# Antibody substitutions against a FeoA-like domain

An arginine on one strand of the target is held by both chains of the starting antibody: the heavy chain pairs with its charge, and the light chain hydrogen-bonds to its backbone. The target is a ferrous iron transporter FeoA-like domain-containing protein from Clostridia, and the binder is an antibody Fv. All structures and binding effects here are computed, not measured, and may be mistaken.

Target sequence: MKLYEGKIGRTYIVESVLVEQKITRRLEALGVNEQTPITIMNKKGSGTLIIKVRGTRLALGRRIAEGIDMREARPDEWR

Starting design: VH: QVQLVQSGAEVKKPGASVKVSCKGSGYTFADLEMHWVRQAPGQRLEWIGDIIPHHGNTYYNQKFKGRVTLTVDISASTAYMELSSLRSEDTAVYYCAREYFSEDDLRGLDVWGQGTLVTVSS VL: DVVMTQSPLSLPVTPGEPASISCRSSQSLSQIFLVIALNWYLQKPGQSPQLLIYGVSNRASGVPDRFSGSGSGTDFTLKISRVEAEDVGVYYCMQLFQAPLTFGQGTKVEIK

The predicted pose of the binder on its target:
């Protein structure tokens, strides 16, 4: 599933970041890495998504959020 | 009316542990994150960590890593903070606070519990 | 960690006069992808903190319009246009864009 399709208040696991390499490197430096939990905090009416990753709150445009593949956590990943 | 009600004051000796409870009402407990913050006498507010009730995922202030455990009981709408290996410096009022967020409305820590005094003395 | 620095730390005021409290962050809150999440709290004597201003400039529910917030980057300001006796207490700024969440030292507002 794409990050943009996530529900507010839910946490998902990053599978891949599929945007241009310059943006990917910036996102990784801010903690958006494979297998990292991301929580959807808010979706603005403009299409901007507010997420939390490793305690940092980020604003992502729709295009970037549609380029990030996520999965549901497995039952044993929250222990 | 949204409320967070905390357990009562505790007196502990150095080296003991304390577990403070925080019961939420007036909202869907699992929908919002719970934070813990403390205030030692004459000191600024200090963030301890947070927990996501739906998944139980936690993030801790590095200062408390290894000594603090945050948990939730969804069915009881209650969050818990356990702090171990207590020292006199841990004497403080401990607060729970929910983080409010919804579509187009990010308020941060909008509702706080009444506070729980934890006194650590020999 | 983002360090929040308030000034002044003590603010004696005459009722009906304006008051202004400054909060500075050790890092700019205007960086790419960062959300400006700067809140103001009032802790009245013997009470828990209460939210006054969120997202720099938005008043929380029930907060009088004599309170206003502004700022960007590293510099943020809370203003009280006319201080009333019920406004006494300690005011804190807090950033919540990056953990650990951090508070300013507090500004004690009291009637002189």
């Amino acid at each position: 599933m794409k990050l943009y399709e996530g529900k507010i208040g839910r946490t998902y696991i990053v599978e891949s970041v599929l945007v241009e390499q310059k943006i990917t490197r910036r996102l990784e430096a801010l903690g958006v890495n494979e297998q990292t939990p991301i929580t959807i905090m808010n979706k603005k009416g403009s299409g901007t998504l507010i997420i939390k990753v490793r305690g940092t709150r980020l604003a992502l445009g729709r295009r970037i959020a549609e380029g990030i593949d996520m999965r549901e956590a497995r039952p044993d990943e929250w222990r | 009316q949204v409320q967070l009600v905390q357990s009562g004051a505790e007196v502990k000796k150095p080296g003991a542990s304390v577990k403070v409870s925080c019961k939420g009402s007036g909202y869907t407990f699992a929908d919002l994150e719970m934070h813990w913050v403390r205030q030692a006498p004459g000191q600024r507010l200090e963030w301890i960590g947070d927990i996501i009730p739906h998944h139980g995922n936690t993030y801790y202030n590095q200062k408390f890593k290894g000594r603090v455990t945050l948990t939730v009981d969804i069915s009881a709408s209650t969050a818990y903070m356990e702090l171990s290996s207590l020292r006199s410096e841990d004497t403080a009022v401990y607060y729970c606070a929910r983080e409010y967020f919804s579509e187009d409305d990010l308020r941060g820590l909008d509702v706080w519990g009444q506070g729980t005094l934890v006194t650590v003395s020999s | 960690d983002v360090v929040m620095t308030q000034s002044p730390l003590s603010l004696p005021v005459t009722p009906g006069e304006p008051a202004s409290i400054s909060c500075r962050s050790s890092q700019s809150l205007s960086q790419i992808f960062l959300v400006i999440a700067l809140n103001w709290y009032l802790q009245k004597p013997g009470q828990s903190p209460q939210l006054l201003i969120y997202g720099v400039s938005n008043r929380a529910s029930g907060v009088p319009d004599r309170f206003s917030g502004s700022g960007s980057g590293t510099d943020f300001t809370l203003k009280i246009s006319r201080v009333e006796a019920e406004d006494v207490g300690v005011y804190y700024c807090m950033q919540l864009f990056q953990a650990p969440l951090t508070f300013g030292q507090g500004t004690k507002v009291e009637i002189k």

Binder residues carry H: for the heavy chain or L: for the light chain, and target residues have no prefix. Numbering runs sequentially along each chain. Each variant is compared with the parent sequence, the best design up to that point.

## CDR-H3 and the target's strands

What does H:Glu103Trp do in CDR-H3?

Predicted binding is much weaker, and the parent sequence stays. The glutamate only grazes Ile8, Asn42 and Lys43. With tryptophan, the complex cannot be modelled reliably, so no contacts explain the loss. The bulky ring may simply be hard to accommodate here.

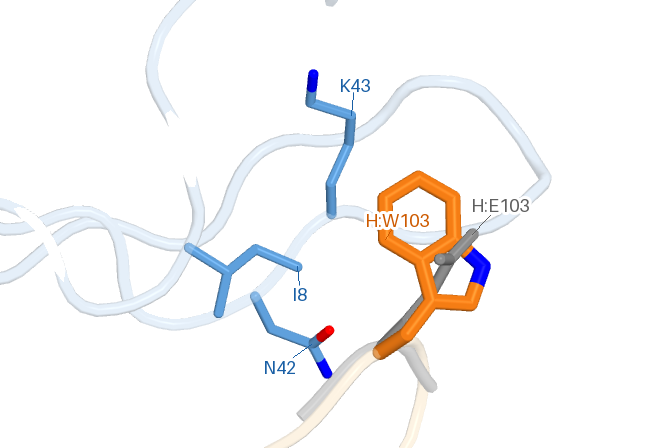
H:Glu103Trp is shown with Ile8, Asn42 and Lys43, with the old side chain gray, the new one orange and target residues blue. Here and below, any dashes link polar atoms that lie close in one sampled model; the description keeps to bonds found in a majority of the models.

How does H:Glu99Asp, in the same loop, compare?

Predicted binding is about the same, and glutamate is retained. Both acids form a salt bridge with Arg57, the arginine shared between the chains. The pairing apparently tolerates a side chain shorter by one carbon.

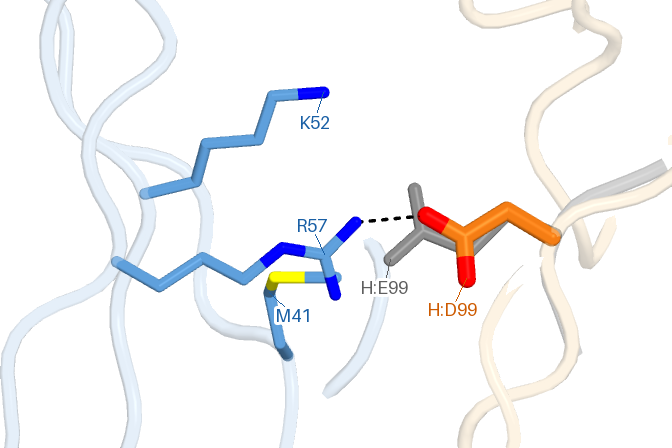
H:Glu99Asp appears with the target's Met41, Lys52 and Arg57.

## CDR-H2 and CDR-H1 near Trp78, Arg10 and Lys52

What follows from H:Asn57Leu in CDR-H2?

This variant is favored by the calculation and becomes the parent sequence. Asparagine rests against Trp78 in the target's C-terminal tail. Leucine keeps that contact and also reaches Pro37, and a nonpolar side chain probably suits these rings better than an amide does.

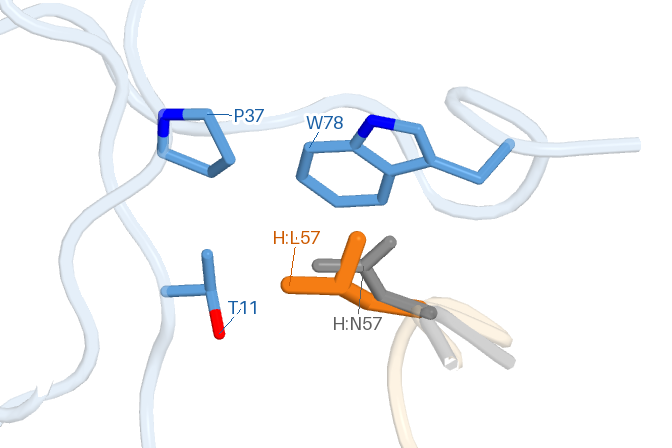
H:Asn57Leu is drawn beside the target's Thr11, Pro37 and Trp78.

What happens when H:His54Tyr exchanges one CDR-H2 ring for another?

The predicted effect is positive, and the substitution is carried forward. Histidine lies against Arg10 and hydrogen-bonds to it. Tyrosine gives up that bond but touches both Arg10 and Pro75, and its backbone bonds to Arg79.

Nearby, H:Asp31 gains a salt bridge with Arg10, the H:Pro53 backbone bonds to Arg79, and H:His55 bonds to the Arg74 backbone, although L:Ile32 loses contact with Arg26. The larger ring may help settle the target's tail against the loop.

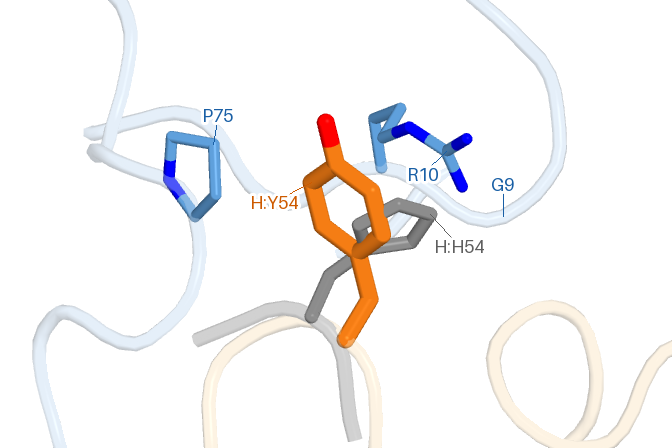
The target's Gly9, Arg10 and Pro75 accompany H:His54Tyr.

How does H:Glu33Ile fare in CDR-H1?

The variant is expected to be a stronger binder and takes over as the parent sequence. Glutamate touches Met41 and forms a salt bridge with Lys52, while isoleucine lies against both without the charge pairing. Methionine and the hydrocarbon stem of lysine plausibly suit a nonpolar neighbor, especially as H:Asp50 already supplies a partner for the lysine's charge.

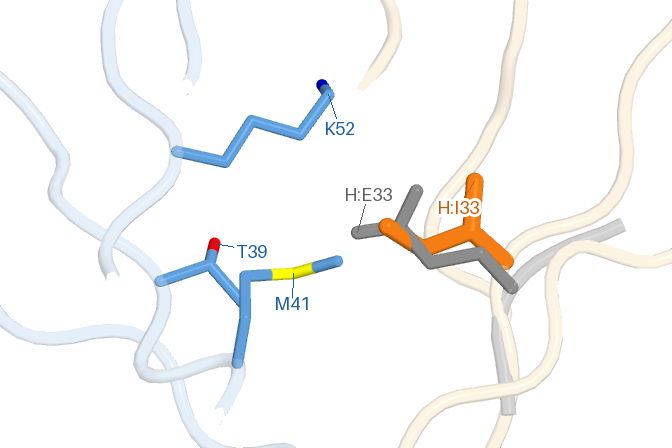
H:Glu33Ile is shown with the target's Thr39, Met41 and Lys52.

What does H:Tyr54Asp do beside Arg10?

By the model, this variant is much less likely to bind, so tyrosine stays. Aspartate forms a salt bridge with Arg10 and a hydrogen bond to the Thr11 backbone, but loses the contacts with Pro75 and Arg79. H:Asp31 no longer pairs with Arg10, H:Pro53 releases Arg79, and H:Ile33 parts from Met41. The new salt bridge thus seems merely to replace an existing one, at the cost of contacts with the tail.

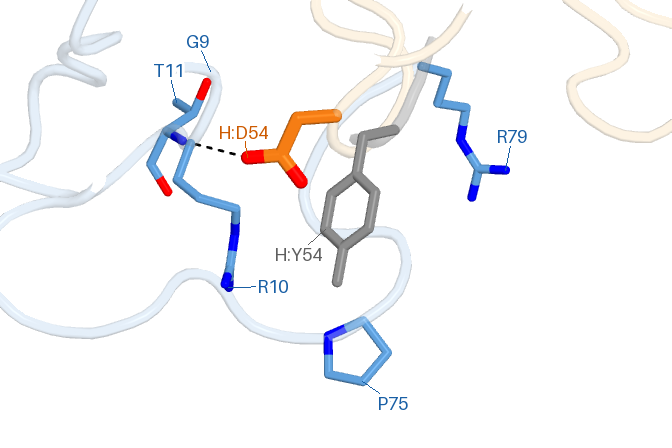
H:Tyr54Asp appears among the target's Gly9, Arg10, Thr11, Pro75 and Arg79.

## Around Lys52, Arg57 and the Arg26 helix

What comes of L:Val35Ile in CDR-L1?

The predicted effect is neutral, and valine remains. Valine sits against Ile50, Arg57, Leu58 and Ala59 and shares a backbone hydrogen bond with Arg57. Isoleucine covers much the same strand surface without the Leu58 contact or that bond, while L:Phe33 picks up Ile23. The extra carbon appears to offer no net advantage.

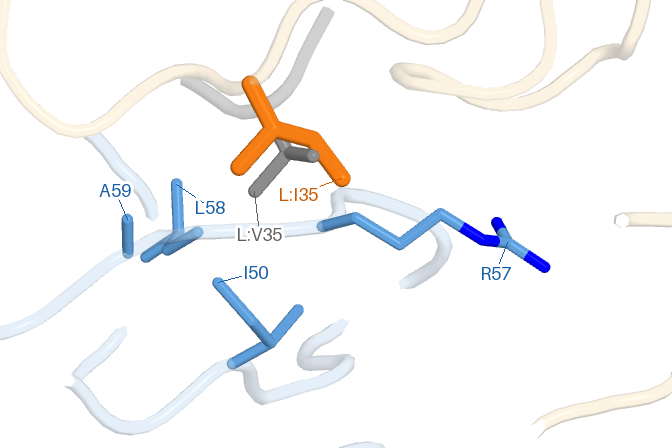
L:Val35Ile is drawn with the target's Ile50, Arg57, Leu58 and Ala59.

How does the interface respond to H:Asp50Trp in CDR-H2?

The calculation disfavors it, and aspartate is kept. The salt bridge from this position to Lys52 gives way to a ring lying against Lys52 and Arg54. H:Glu99 gains its own salt bridge with Lys52, but apparently this does not make up for replacing a compact acid with a bulky neutral group.

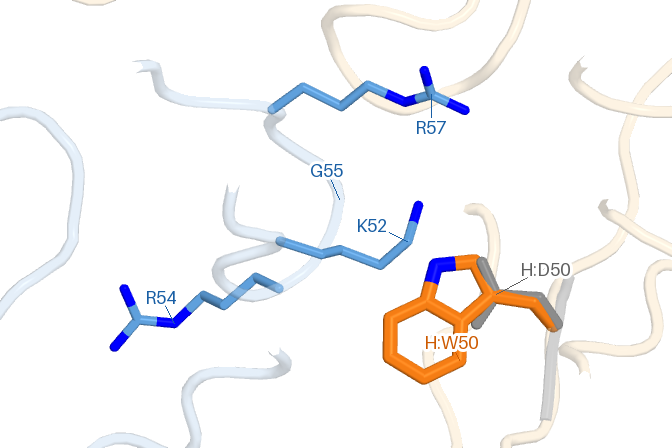
H:Asp50Trp is shown near the target's Lys52, Arg54, Gly55 and Arg57.

What is the effect of L:Phe33Met in CDR-L1?

Predicted binding is essentially unchanged, and the parent sequence stands. Phenylalanine touches the helical residues Arg26 and Leu30, along with Leu60 and Ile64. Methionine loses these contacts and keeps only the main-chain hydrogen bond with Ala59, which suggests that the ring contributes less than its many neighbors would imply.

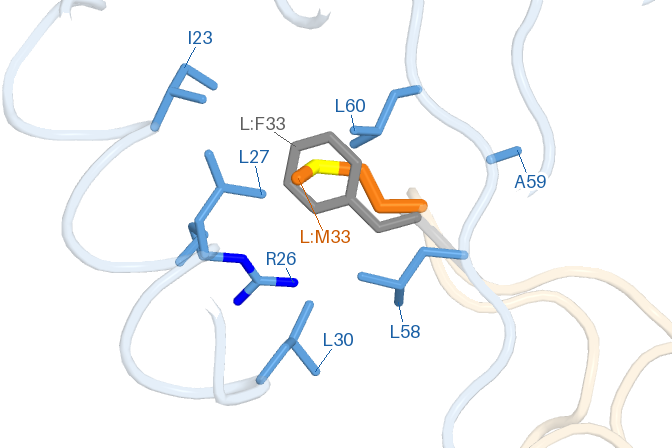
L:Phe33Met appears with target residues including Arg26, Leu30, Ala59 and Leu60.

## The heavy-chain loops along Arg10, Arg54 and Met41

What happens with H:Tyr54Thr/H:Tyr59His, both in CDR-H2?

This variant is expected to be a much weaker binder and is set aside. H:Thr54 makes no stable target contact, where tyrosine meets Arg10, Pro75 and Arg79. H:His59 still lies against Arg54 and Gly55 but lacks the hydrogen bond to the Arg54 backbone. The links from H:Asp31 to Arg10, H:Pro53 to Arg79 and H:His55 to the Thr11 backbone also disappear. The resemblance to H:Tyr54Asp points toward the loss of H:Tyr54, though this pair cannot separate the effects.

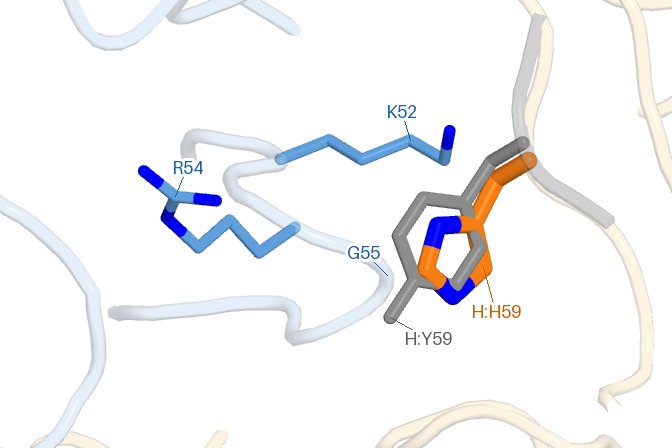
H:Tyr59His is drawn with the target's Lys52, Arg54 and Gly55.

How does H:Pro53Leu/H:Phe101His, spanning CDR-H2 and CDR-H3, compare?

Predicted binding is weaker, and neither substitution is kept. Leucine preserves proline's backbone hydrogen bond to Arg79. Histidine retains phenylalanine's contacts with Gly9 and Met41 but not Ile8. In addition, H:Ile33 loses Lys52, and both H:Glu103 and H:Leu106 lose contacts with Asn42. A more polar ring may suit this nonpolar patch poorly, or removing proline may loosen CDR-H2, so either substitution could be responsible.

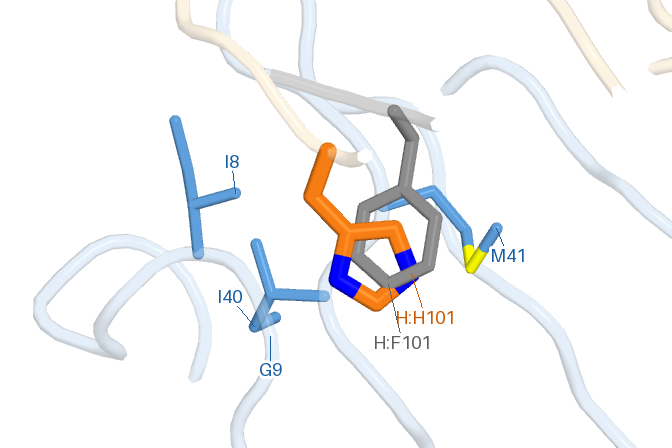
The target's Ile8, Gly9, Ile40 and Met41 are shown with H:Phe101His.

## The light chain and the CDR-H3 edge

What does L:Phe33Glu/L:Phe97Thr do in CDR-L1 and CDR-L3?

By the model, the variant is more likely to bind, and both substitutions enter the parent sequence. L:Glu33 gives up Leu60 and Ile64, stays against Arg26 and Leu30, and adds a salt bridge with Arg26. Its backbone bond with Ala59 persists. L:Thr97 keeps the main-chain bond that phenylalanine makes with Arg57, while L:Leu96 no longer rests against that arginine. The new charge pair is a plausible cause, but neither substitution is tested alone.

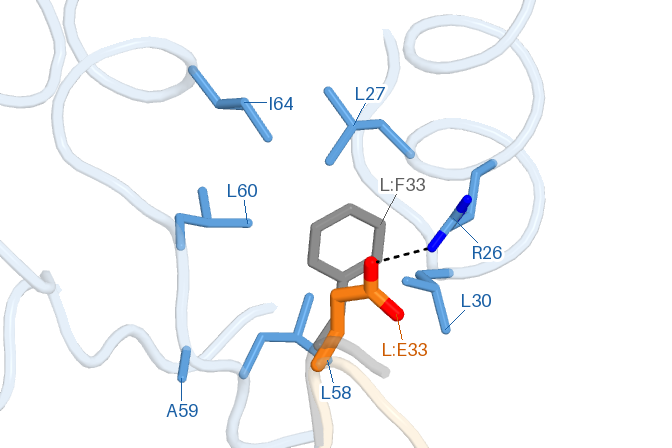
L:Phe33Glu appears with target residues including Arg26, Leu30, Ala59 and Ile64.

What results from H:Glu103Gln in CDR-H3?

The calculation has no clear preference, so glutamate stays. Both residues bond to Asn42 through their backbone. Glutamine also touches Ile8 and hydrogen-bonds to the Lys43 backbone, while the salt bridge between H:Asp31 and Arg10 is lost. These changes may offset each other. Tolerance of a neutral amide suggests that tryptophan's trouble here is more about bulk than lost charge.

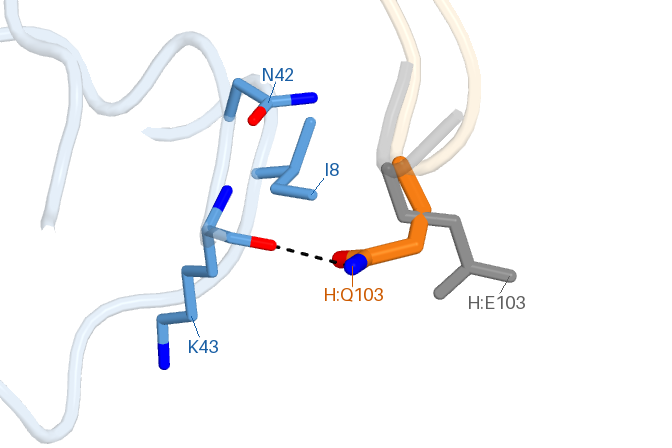
H:Glu103Gln is drawn beside the target's Ile8, Asn42 and Lys43.

How does H:Asp105Glu fare farther along the loop?

Predicted binding hardly moves, and the substitution is not adopted. Either acid only brushes Asn42, so the added length probably has little to act on.

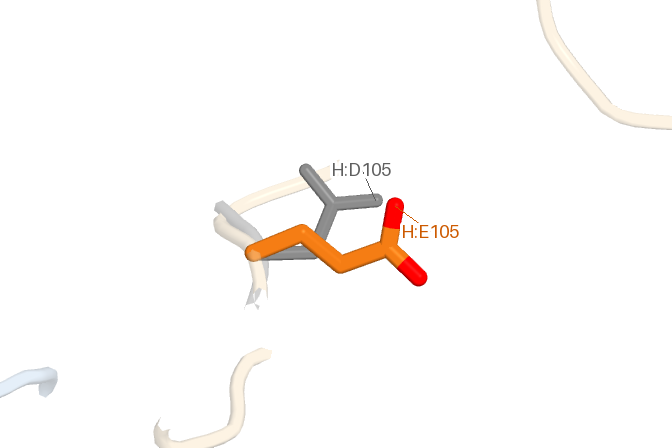
H:Asp105Glu is shown with no target residue close enough to be drawn.

## CDR-L3 and CDR-H2 at Arg54 to Arg57

What follows from L:Leu96Ile in CDR-L3?

The variant is expected to bind about as well as the parent sequence, which is retained. Leucine hydrogen-bonds to Arg57 through its backbone, whereas isoleucine leans against that residue without the bond. Moving the side-chain branch seems to trade one interaction for another of similar worth.

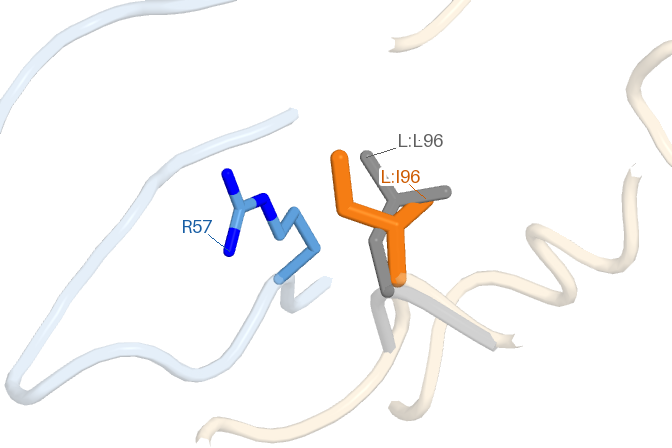
L:Leu96Ile appears next to the target's Arg57.

What does L:Ala99Thr do in the same loop?

The predicted effect is negative, and alanine stays. Alanine fits against Gly55 in a target loop, with a hydrogen bond between their backbones. Threonine keeps the contact but loses the bond. H:Tyr59 also parts from Gly55 and H:Ile33 from Lys52, although L:Leu96 again rests against Arg57. The branched side chain may prevent the backbones from approaching closely.

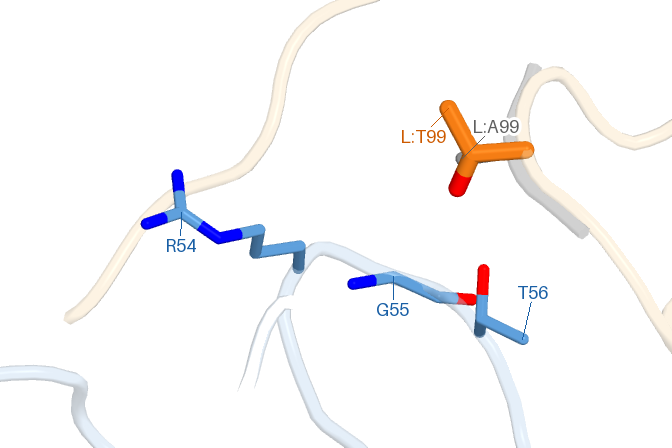
L:Ala99Thr is shown with the target's Arg54, Gly55 and Thr56.

What is the effect of H:Tyr59Thr in CDR-H2?

By the model, this variant is about as likely to bind, and tyrosine is kept. Tyrosine lies along Arg54 and Gly55 and bonds to the Arg54 backbone. Threonine makes only glancing contact with Lys52 and Gly55, and H:Ile33 loses Lys52. The contacts do not explain why these losses cost so little.

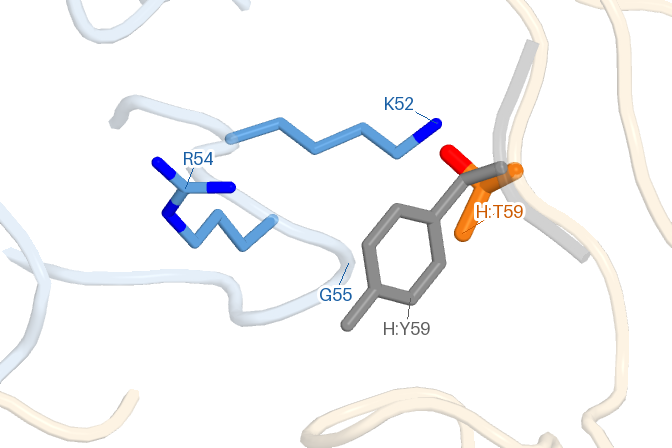
H:Tyr59Thr is drawn with the target's Lys52, Arg54 and Gly55.

How does H:Tyr59Phe compare?

The predicted effect is negligible, and the parent sequence is unchanged. Phenylalanine preserves the ring contacts with Arg54 and Gly55 but has no hydroxyl to bond to the Arg54 backbone. Together with the threonine variant, this suggests that the bond is dispensable.

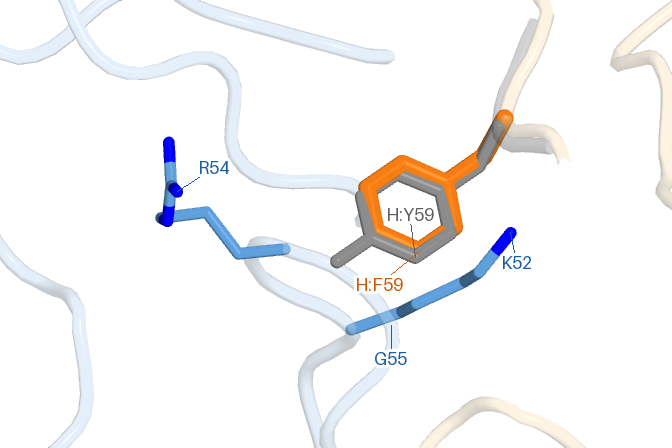
The target's Lys52, Arg54 and Gly55 accompany H:Tyr59Phe.

## The whole interface

The best design of the series carries H:Glu33Ile/H:His54Tyr/H:Asn57Leu/L:Phe33Glu/L:Phe97Thr. Its predicted binding is much stronger than that of the start, and its interface is modelled with confidence.

Its sequence: VH: QVQLVQSGAEVKKPGASVKVSCKGSGYTFADLIMHWVRQAPGQRLEWIGDIIPYHGLTYYNQKFKGRVTLTVDISASTAYMELSSLRSEDTAVYYCAREYFSEDDLRGLDVWGQGTLVTVSS VL: DVVMTQSPLSLPVTPGEPASISCRSSQSLSQIELVIALNWYLQKPGQSPQLLIYGVSNRASGVPDRFSGSGSGTDFTLKISRVEAEDVGVYYCMQLTQAPLTFGQGTKVEIK

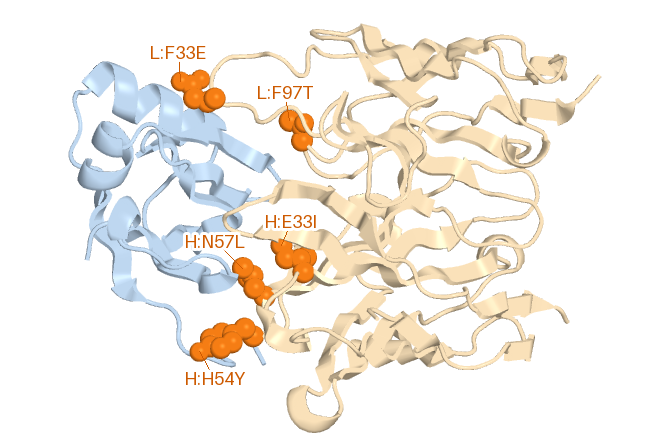
The whole complex is shown with the target pale blue, the binder pale orange and the side chains that differ from the start as orange spheres.

What does this target want from a binder?

The predictions favor nonpolar and aromatic heavy-chain residues against the strands and tail: H:Tyr54 at Arg10 and Pro75, H:Leu57 at Pro37 and Trp78, and H:Ile33 at Met41 and Lys52. H:Phe101 covers Ile8, Gly9 and Met41, though its contribution is not isolated.

Around these contacts, the favored design meets basic residues with acids, pairing H:Asp50 with Lys52, H:Asp31 with Arg10, and H:Glu99, where aspartate also serves, with Arg57. L:Glu33 pairs with Arg26 and is favored in combination with L:Thr97. The light chain also holds Gly55, Arg57 and Ala59 through backbone hydrogen bonds, with the small L:Ala99 preferred beside the glycine.

The calculation tolerates conservative substitutions at L:Val35, L:Leu96, H:Glu103 and H:Asp105, and either threonine or phenylalanine at H:Tyr59. It disfavors tryptophan at H:Asp50 or H:Glu103, threonine at L:Ala99, and a small polar residue in place of H:Tyr54, even one that makes a salt bridge of its own.